The target is the very short patch repair endonuclease from Pseudomonadota.

Target sequence: MVDFVDLPTRSRMMAAIKGRNTRPELRVRQALHSLGFRYRLHSDSLPGRPDIVFPKYNAVLFIHGCFWHRHQGCRYSTMPATRADFWTAKFAQNQRRDIDQRDLLVQSGWRVATVWGCVLMTVDISEALDAIVRWLLSRDMEMQFPPSLADQSLVSHGSIHSMR

Starting binder sequence: MPPDEIFFQRLLAFFAGLGRPLEAVRRSMAELLEEAKRLLERGQATSPRSREELEDVVDAFEFMLDAGRVEPFARRVLQ

The predicted pose of the binder on its target:
């Protein structure tokens, strides 16, 4: 058979190549489903093909591998030992693409969250899940977890009883 | 059939062959990487989606080959 590869199969291949449906992504999906949130996976029609789409909240969630998406200051954001100049340019291009795709989503009216993979590799992901849930139920257009250095002042108190 | 569609058929066959010996998988990945680069260089993507997907293949395969991560990739997909 010489038929074209159908779009769902093509999307699954590309997800595997890009590291989607990883163990951290599955942990997040399963936890949110258990909490009553419903979602769609890996929309092919949206910029950047977000990992999780929440139509009820007009929201999308990206789970970024720290190496590929260059999580600043993260121990998993290592530089390959060979061809450093090449990889530096490639990572810059990837970061620009991430920004452009996020901007397109926001311009289209989507709320956009990014969660870095490093915080999902631990035994307890409750802080990340709590951040996602609070954001989904808010009106905020964007969220990043862990928060950026600029945003960390808003969370500096750290006490559980001080969070709503 | 357009050259980029032929490429995606070859990519599907590559996924089906991930259980082959590691050297064979690595060789196939390298061949697909070079073909994806040629398609992009020659402007042979038939749509913006195809072009974006070819770019993603190039970036991912180049990293996996340079960083020695072909085996972890194959193992993850086969699970």
């Amino acid at each position: 058979m010489v038929d074209f590869v159908d779009l769902p199969t093509r999307s699954r291949m590309m997800a595997a190549i890009k590291g989607r449906n990883t163990r951290p992504e599955l942990r997040v999906r399963q936890a949110l489903h258990s909490l009553g949130f419903r979602y769609r996976l890996h929309s092919d029609s949206l910029p950047g093909r977000p990992d999780i789409v929440f139509p009820k909240y007009n929201a999308v969630l990206f789970i970024h591998g720290c190496f590929w998406h260059r999580h600043q200051g993260c121990r998993y954001s290592t530089m390959p030992a060979t061809r450093a100049d090449f990889w530096t340019a490639k990572f810059a291009q990837n970061q620009r693409r991430d920004i452009d795709q996020r901007d397109l989503l926001v311009q289209s009216g989507w709320r956009v969250a990014t969660v870095w993979g490093c915080v999902l590799m631990t035994v307890d992901i409750s802080e990340a899940l709590d951040a996602i849930v609070r954001w989904l139920l808010s009106r905020d257009m964007e969220m990043q977890f862990p928060p950026s250095l600029a945003d960390q002042s808003l969370v500096s108190h750290g006490s559980i009883h001080s969070m709503r | 059939m357009p050259p980029d569609e032929i490429f995606f058929q070859r990519l599907l066959a590559f996924f089906a062959g991930l259980g082959r010996p590691l050297e064979a998988v690595r060789r196939s990945m390298a061949e697909l990487l070079e073909e994806a680069k040629r398609l992009l260089e020659r402007g042979q993507a038939t749509s913006p989606r195809s072009r974006e997907e070819l770019e993603d293949v190039v970036d991912a395969f180049e990293f996996m080959l340079d960083a020695g991560r072909v085996e972890p990739f194959a193992r993850r997909v086969l699970q």

All structures and binding outcomes here are inferred by computation, and none is measured.

## Design 1: position 56

The replacement is aspartate 56 to tryptophan, in binder helix 3, where Asp56 forms a salt bridge with target Lys18. The likely effect is that binding gets stronger than for the starting binder.

Trp56 gives up the salt bridge but stays against target Lys18 and also reaches Met14 and Trp68. Its broad ring probably buries enough nonpolar surface to outweigh the lost charge pair. This design becomes the running best.

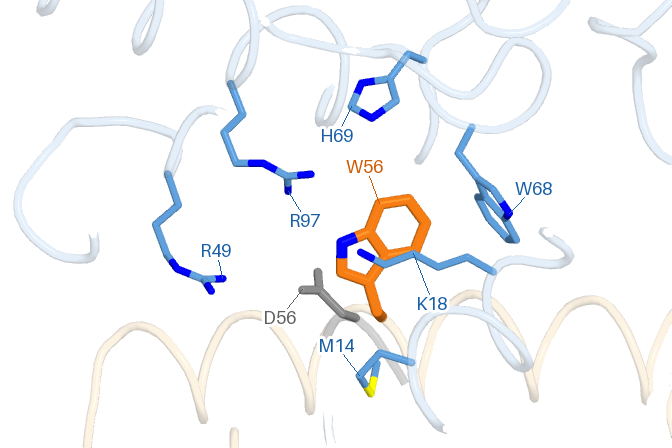
Aspartate 56 (gray) to tryptophan (orange), with target residues including Met14, Lys18 and Trp68 in blue. In every panel, a dashed line is a polar contact in that particular model; a bond that most other predictions lack is treated as absent in the text.

## Design 2: position 63

Binder Phe63, in helix 3, sits among target Phe67, Trp68, Pro80 and Trp87. Introduced into the binder, phenylalanine 63 to tyrosine gives a predicted affinity that is compromised.

Tyr63 has the same neighbours, so the contacts do not explain the decline. The running best keeps Phe63.

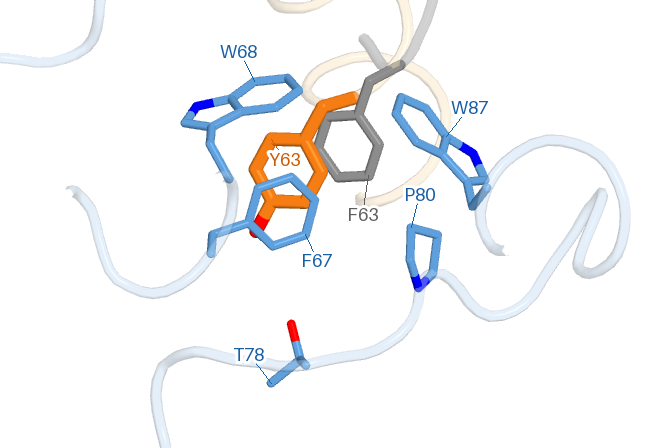
Phenylalanine 63 to tyrosine, with target Phe67, Trp68, Pro80 and Trp87.

## Design 3: positions 12 and 76

This design combines leucine 12 to asparagine and arginine 76 to threonine. Leu12, in helix 1, rests against target Met13, while Arg76, in helix 4, hydrogen-bonds to the backbone of target Ala16. With both in place, modelled binding is far weaker than for the running best.

No reliable bound structure emerges. Losing the nonpolar contact, the hydrogen bond or both could be responsible. Neither replacement is kept.

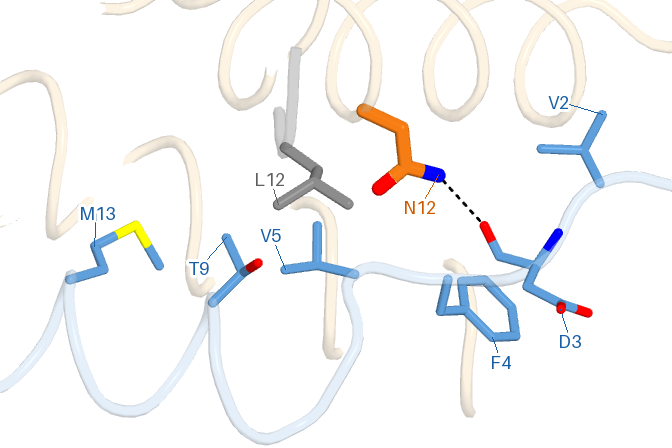
Leucine 12 to asparagine, with target residues including Val5, Thr9 and Met13.

## Design 4: positions 11 and 53

The replacements are leucine 11 to phenylalanine in helix 1 and glutamate 53 to aspartate in helix 3. Leu11 touches target Met13 and Ile17, and Glu53 pairs with target Arg10 and touches Met14. The likely effect is that binding gets stronger.

Both new residues retain those contacts. Phe11 adds target Met14, Asp53 adds a salt bridge to target Arg49, and binder Val57 and Phe73 now meet target Ile17. Fuller packing or better charge pairing could account for the gain. Both replacements enter the running best.

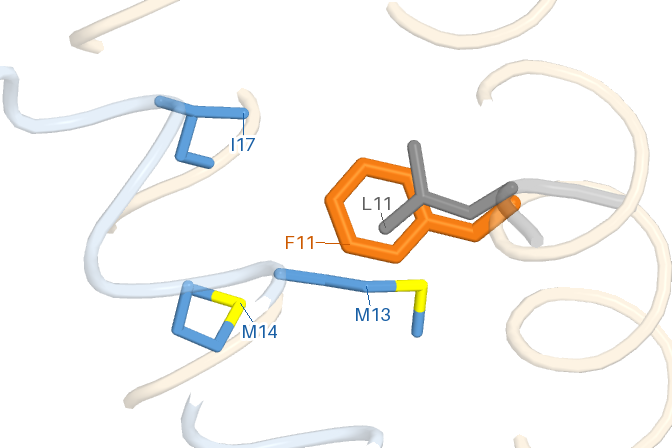
Leucine 11 to phenylalanine, with target Met13, Met14 and Ile17.

## Design 5: positions 55 and 62

Helix 3 receives glutamate 55 to tyrosine and glutamate 62 to phenylalanine. Glu55 only grazes target Arg97, whereas Glu62 forms a salt bridge with target Arg83 and lies against Phe86 and Trp87. Together, the replacements give a computed affinity that is severely compromised.

The binder cannot be placed with confidence. Removing acids beside target arginines is a plausible cause, as is the added bulk, but the individual effects are unresolved. Both glutamates stay.

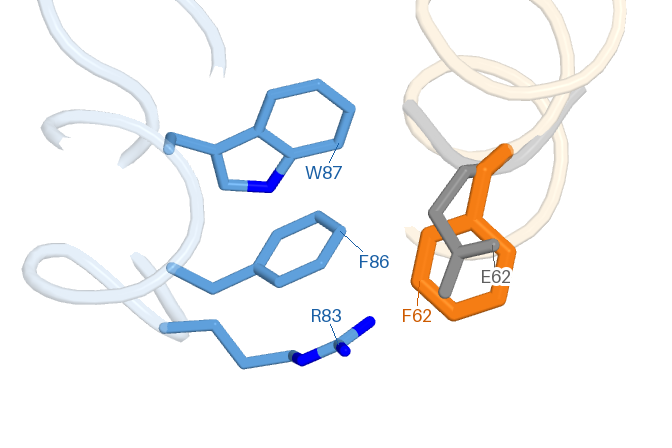
Glutamate 62 to phenylalanine, laid onto the earlier pose, with target Arg83, Phe86 and Trp87.

## Design 6: position 76

Arginine 76 to methionine changes the binder residue that hydrogen-bonds to the backbone of target Ala16. With it in place, predicted binding is much weaker than for the running best.

The bound arrangement is uncertain. Methionine is long and flexible, but its side chain has no charge or hydrogen-bond donor, which suggests that arginine's polar tip matters here. The same loss may have contributed in design 3. Arg76 stays.

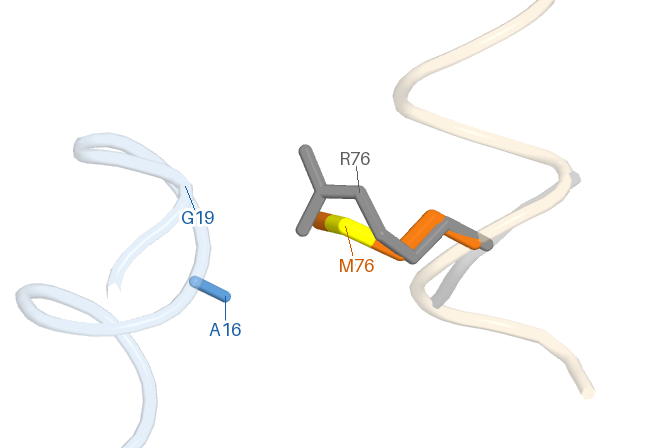
Arginine 76 to methionine, laid onto the earlier pose, with target Ala16 and Gly19.

## Design 7: positions 8 and 73

The replacements are phenylalanine 8 to asparagine in helix 1 and phenylalanine 73 to leucine in helix 4. Phe8 lies against target Arg10, and Phe73 against target Ile17. The likely effect is that binding gets far weaker.

There is no dependable complex to inspect. Either ring may support the interface or the binder's own fold, and neither can be singled out. The running best is unchanged.

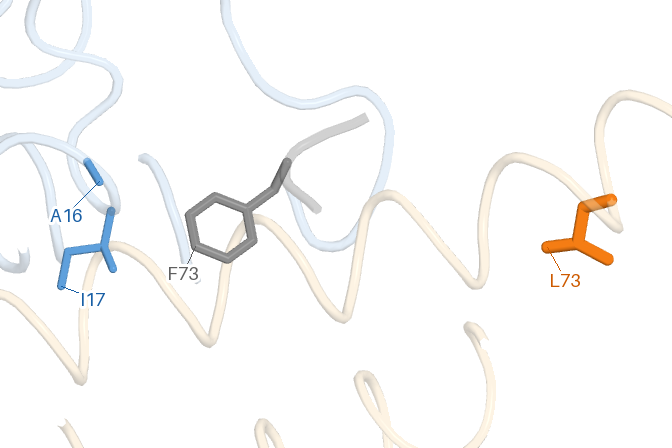
Phenylalanine 73 to leucine, laid onto the earlier pose, with target Ala16 and Ile17.

## Design 8: positions 11 and 58

Phenylalanine 11 to leucine restores the starting residue and comes with valine 58 to alanine in helix 3. Phe11 touches target Met13, Met14 and Ile17, while Val58 has no lasting target contact. Introduced together, they give a predicted affinity that is improved.

Leu11 keeps target Met13 and Ile17, Ala58 makes no consistent contact, and binder Val57 and Met64 lose their packing against target Ile17. These contacts do not explain the gain, though the result suggests that a ring at position 11 is dispensable. Both replacements are carried forward.

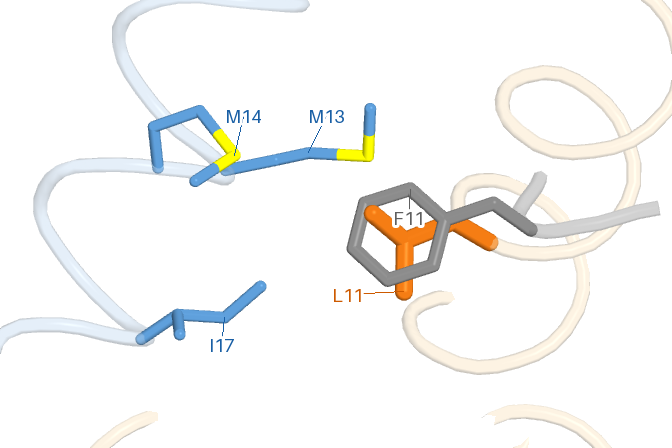
Phenylalanine 11 to leucine, with target Met13, Met14 and Ile17.

## Design 9: positions 63 and 69

This design pairs phenylalanine 63 to tyrosine with arginine 69 to glutamine. Phe63 nestles against target Phe67, Trp68, Pro80 and Trp87, while Arg69, in helix 4, has no regular target partner. With both in place, expected binding is about the same as for the running best.

Tyr63 preserves the ring's contacts, and Gln69 gains none. Both may be tolerated, although opposing effects could cancel. Neither is kept.

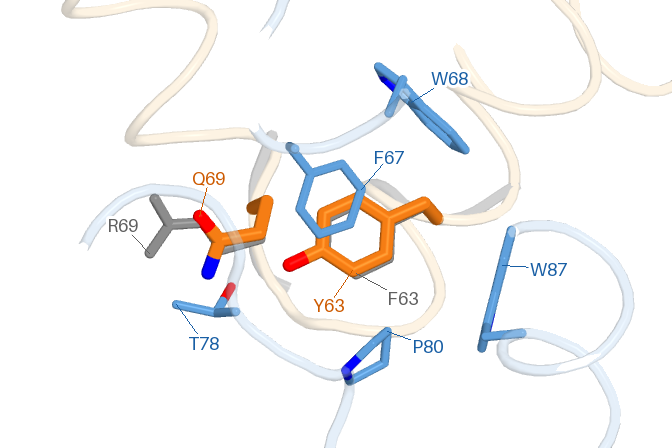
Phenylalanine 63 to tyrosine and arginine 69 to glutamine, with target Phe67, Trp68, Pro80 and Trp87.

## Design 10: position 63

Phenylalanine 63 to tyrosine now comes alone, at the same largely aromatic target patch. The likely effect is that binding gets neither stronger nor weaker.

Tyr63 again touches target Phe67, Trp68, Pro80 and Trp87. The shared ring seems to do the work, while the hydroxyl is neutral here and costly in the background of design 2. Phe63 stays.

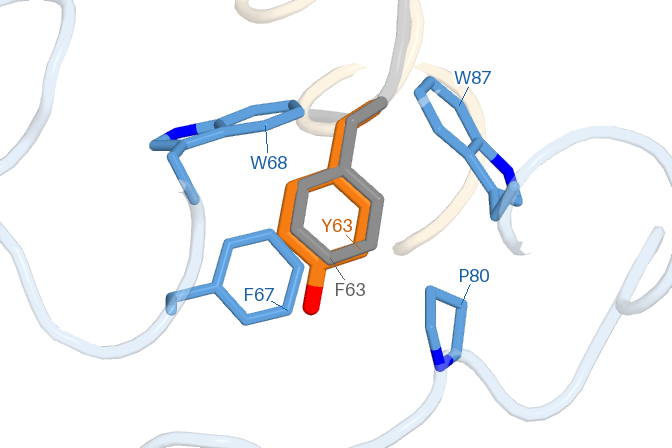
Phenylalanine 63 to tyrosine, beside target Phe67, Trp68, Pro80 and Trp87.

## Design 11: position 61

Binder Phe61, in helix 3, leans on target Ile17. Introduced into the binder, phenylalanine 61 to methionine gives a modelled affinity that is roughly conserved.

Met61 only brushes target Ile17, and binder Leu11 loses its contact with that residue. Another nonpolar side chain apparently suffices despite the looser fit. The running best keeps Phe61.

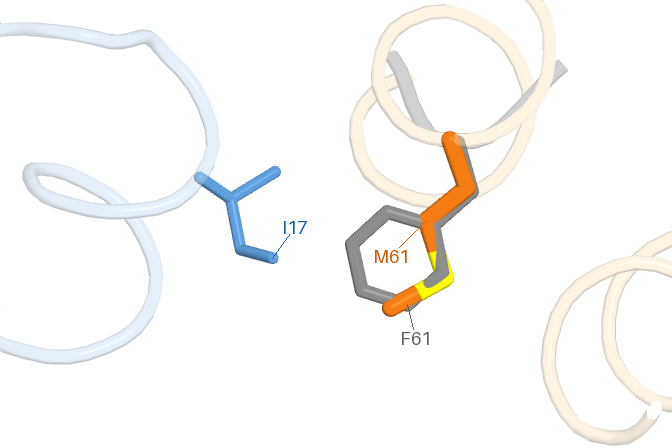
Phenylalanine 61 to methionine, with target Ile17.

## Design 12: position 49

The replacement is arginine 49 to glutamate in helix 3. Binder Arg49 touches target Leu7, Asp44 and Arg49. It forms a salt bridge with that aspartate but sits near the positive charges of target Arg10 and Arg49. With glutamate in place, predicted binding is stronger than for the running best.

Glu49 retains only the contact with target Arg49, without a salt bridge. Binder Trp56 gains target Asn94, while binder Ser50 loses its hydrogen bond to target Arg10. Relief of charge repulsion probably outweighs the lost interactions. This design becomes the running best.

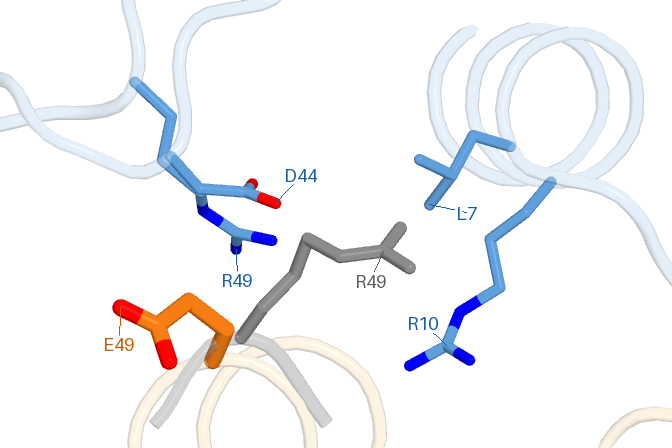
Binder arginine 49 to glutamate, with target Leu7, Arg10, Asp44 and Arg49.

## Design 13: position 13

Binder Ala13, in helix 1, has no persistent contact with the target. The likely effect of alanine 13 to glutamine is that binding stays about the same.

Gln13 finds no stable partner either, so its longer polar side chain presumably remains outside the interface. It is not carried forward.

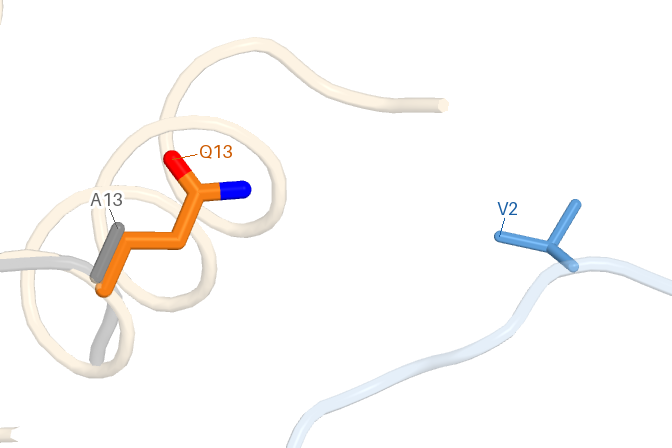
Alanine 13 to glutamine, with target Val2.

## Design 14: position 15

Binder Phe15, in helix 1, covers target Met13, Ala16 and Ile17. Introduced here, phenylalanine 15 to proline gives a computed affinity that is greatly compromised.

Pro15 touches target Pro8 and Met13 instead. Farther away, binder Trp56 loses target Met14, and binder Glu52 loses its salt bridge to target Arg97. Proline lacks both the aromatic surface and the backbone hydrogen-bond donor, so it may distort the helix and shift the interface. Phe15 stays.

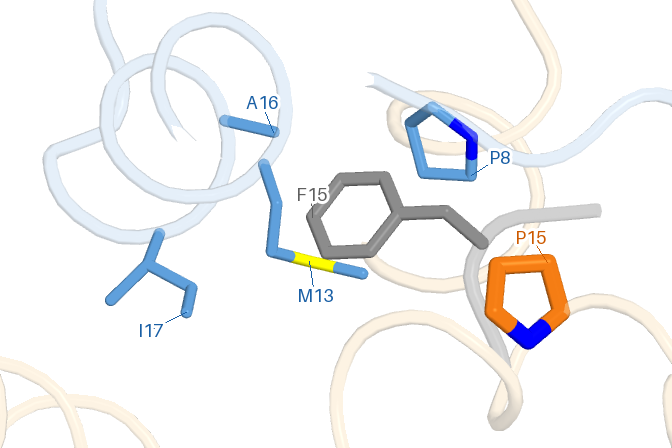
Phenylalanine 15 to proline, with target Pro8, Met13, Ala16 and Ile17.

## Design 15: positions 63 and 73

The replacements are phenylalanine 63 to tyrosine and phenylalanine 73 to tyrosine. Phe63 contacts target Phe67, Trp68, Pro80 and Trp87, while Phe73 skims target Ala16 and Ile17. With both in place, modelled binding is far weaker than for the running best.

No trustworthy pose results. Tyr63 alone is neutral in design 10, so suspicion falls on Tyr73, whose hydroxyl may disturb nonpolar packing. That comparison predates Glu49, however, and a combined effect is possible. Neither replacement is kept.

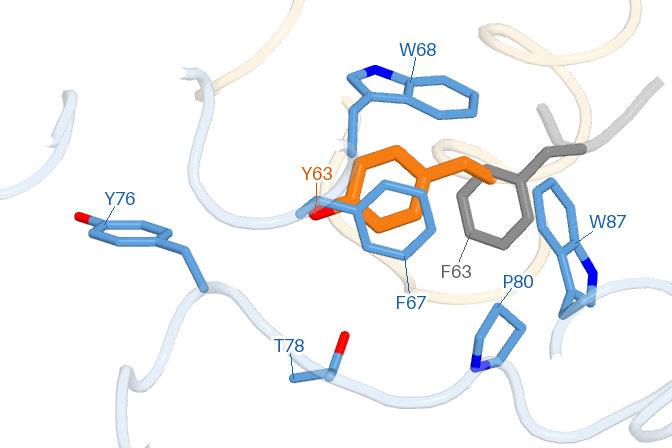
Phenylalanine 63 to tyrosine, with target residues including Phe67, Trp68, Tyr76 and Trp87.

## Design 16: positions 64 and 66

Helix 3 receives methionine 64 to valine and aspartate 66 to methionine. Met64 lightly contacts target Ile17, and Asp66 forms a salt bridge with target Arg83. The likely effect is that binding gets much weaker.

The new contacts cannot be assigned reliably. Methionine cannot sustain the salt bridge, and branched valine is less suited to a helix, so either could contribute. Both are dropped.

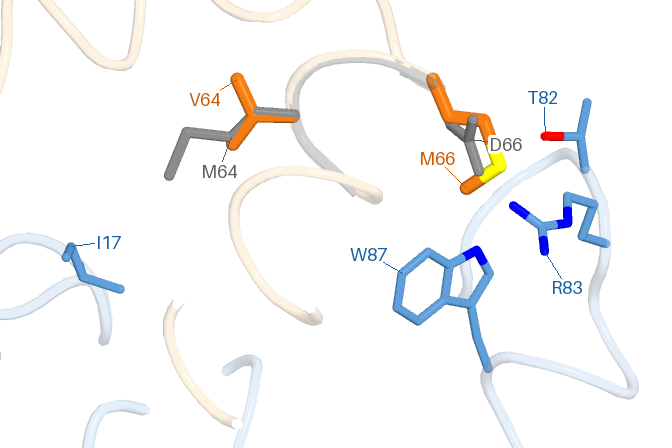
Methionine 64 to valine and aspartate 66 to methionine, laid onto the earlier pose, with target Ile17, Thr82, Arg83 and Trp87.

## The final binder

Design 12 is the overall best, with predicted binding far stronger than for the starting binder. It carries arginine 49 to glutamate, glutamate 53 to aspartate, aspartate 56 to tryptophan and valine 58 to alanine.

Final sequence: MPPDEIFFQRLLAFFAGLGRPLEAVRRSMAELLEEAKRLLERGQATSPESREDLEWVADAFEFMLDAGRVEPFARRVLQ

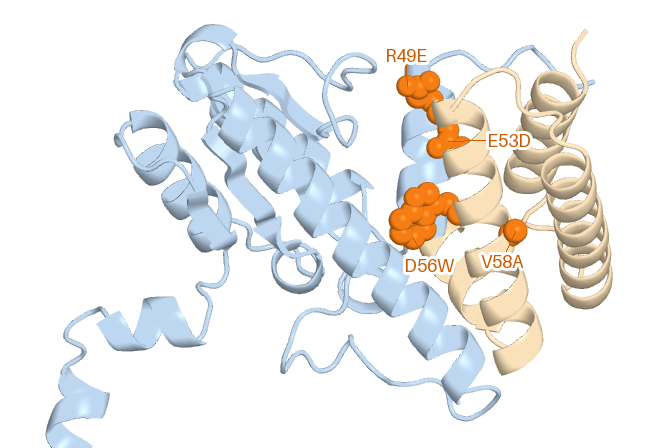
The final complex, with the target pale blue, the binder pale orange and side chains that differ from the start as orange spheres.

## What the predictions favor

The predictions favor a nonpolar face over target Met13, Met14 and Ile17, supplied by binder Leu11, Leu12, Phe15, Val57, Ala60 and Phe61. Position 56 prefers a large aromatic to aspartate, with tryptophan spanning target Met14, Lys18, Trp68, His69, Asn94 and Arg97. Phenylalanine suits position 63, against target Phe67, Trp68, Pro80 and Trp87, where tyrosine offers no advantage.

Around this core, the favored side chains are mostly acidic. Binder Glu52 pairs with target Arg49 and Arg97, Asp53 with target Arg10 and Arg49, Asp59 with target Lys90, and Glu62 and Asp66 with target Arg83. Binder Arg76 is an exception, donating hydrogen bonds to the target backbone at Ala16 and Arg20.

The clearest things to avoid are positive charge at binder position 49, proline at 15 and loss of arginine at 76. Evidence from paired replacements also argues, less directly, against making positions 8 or 12 polar, removing the acids at 62 or 66, or altering Phe73.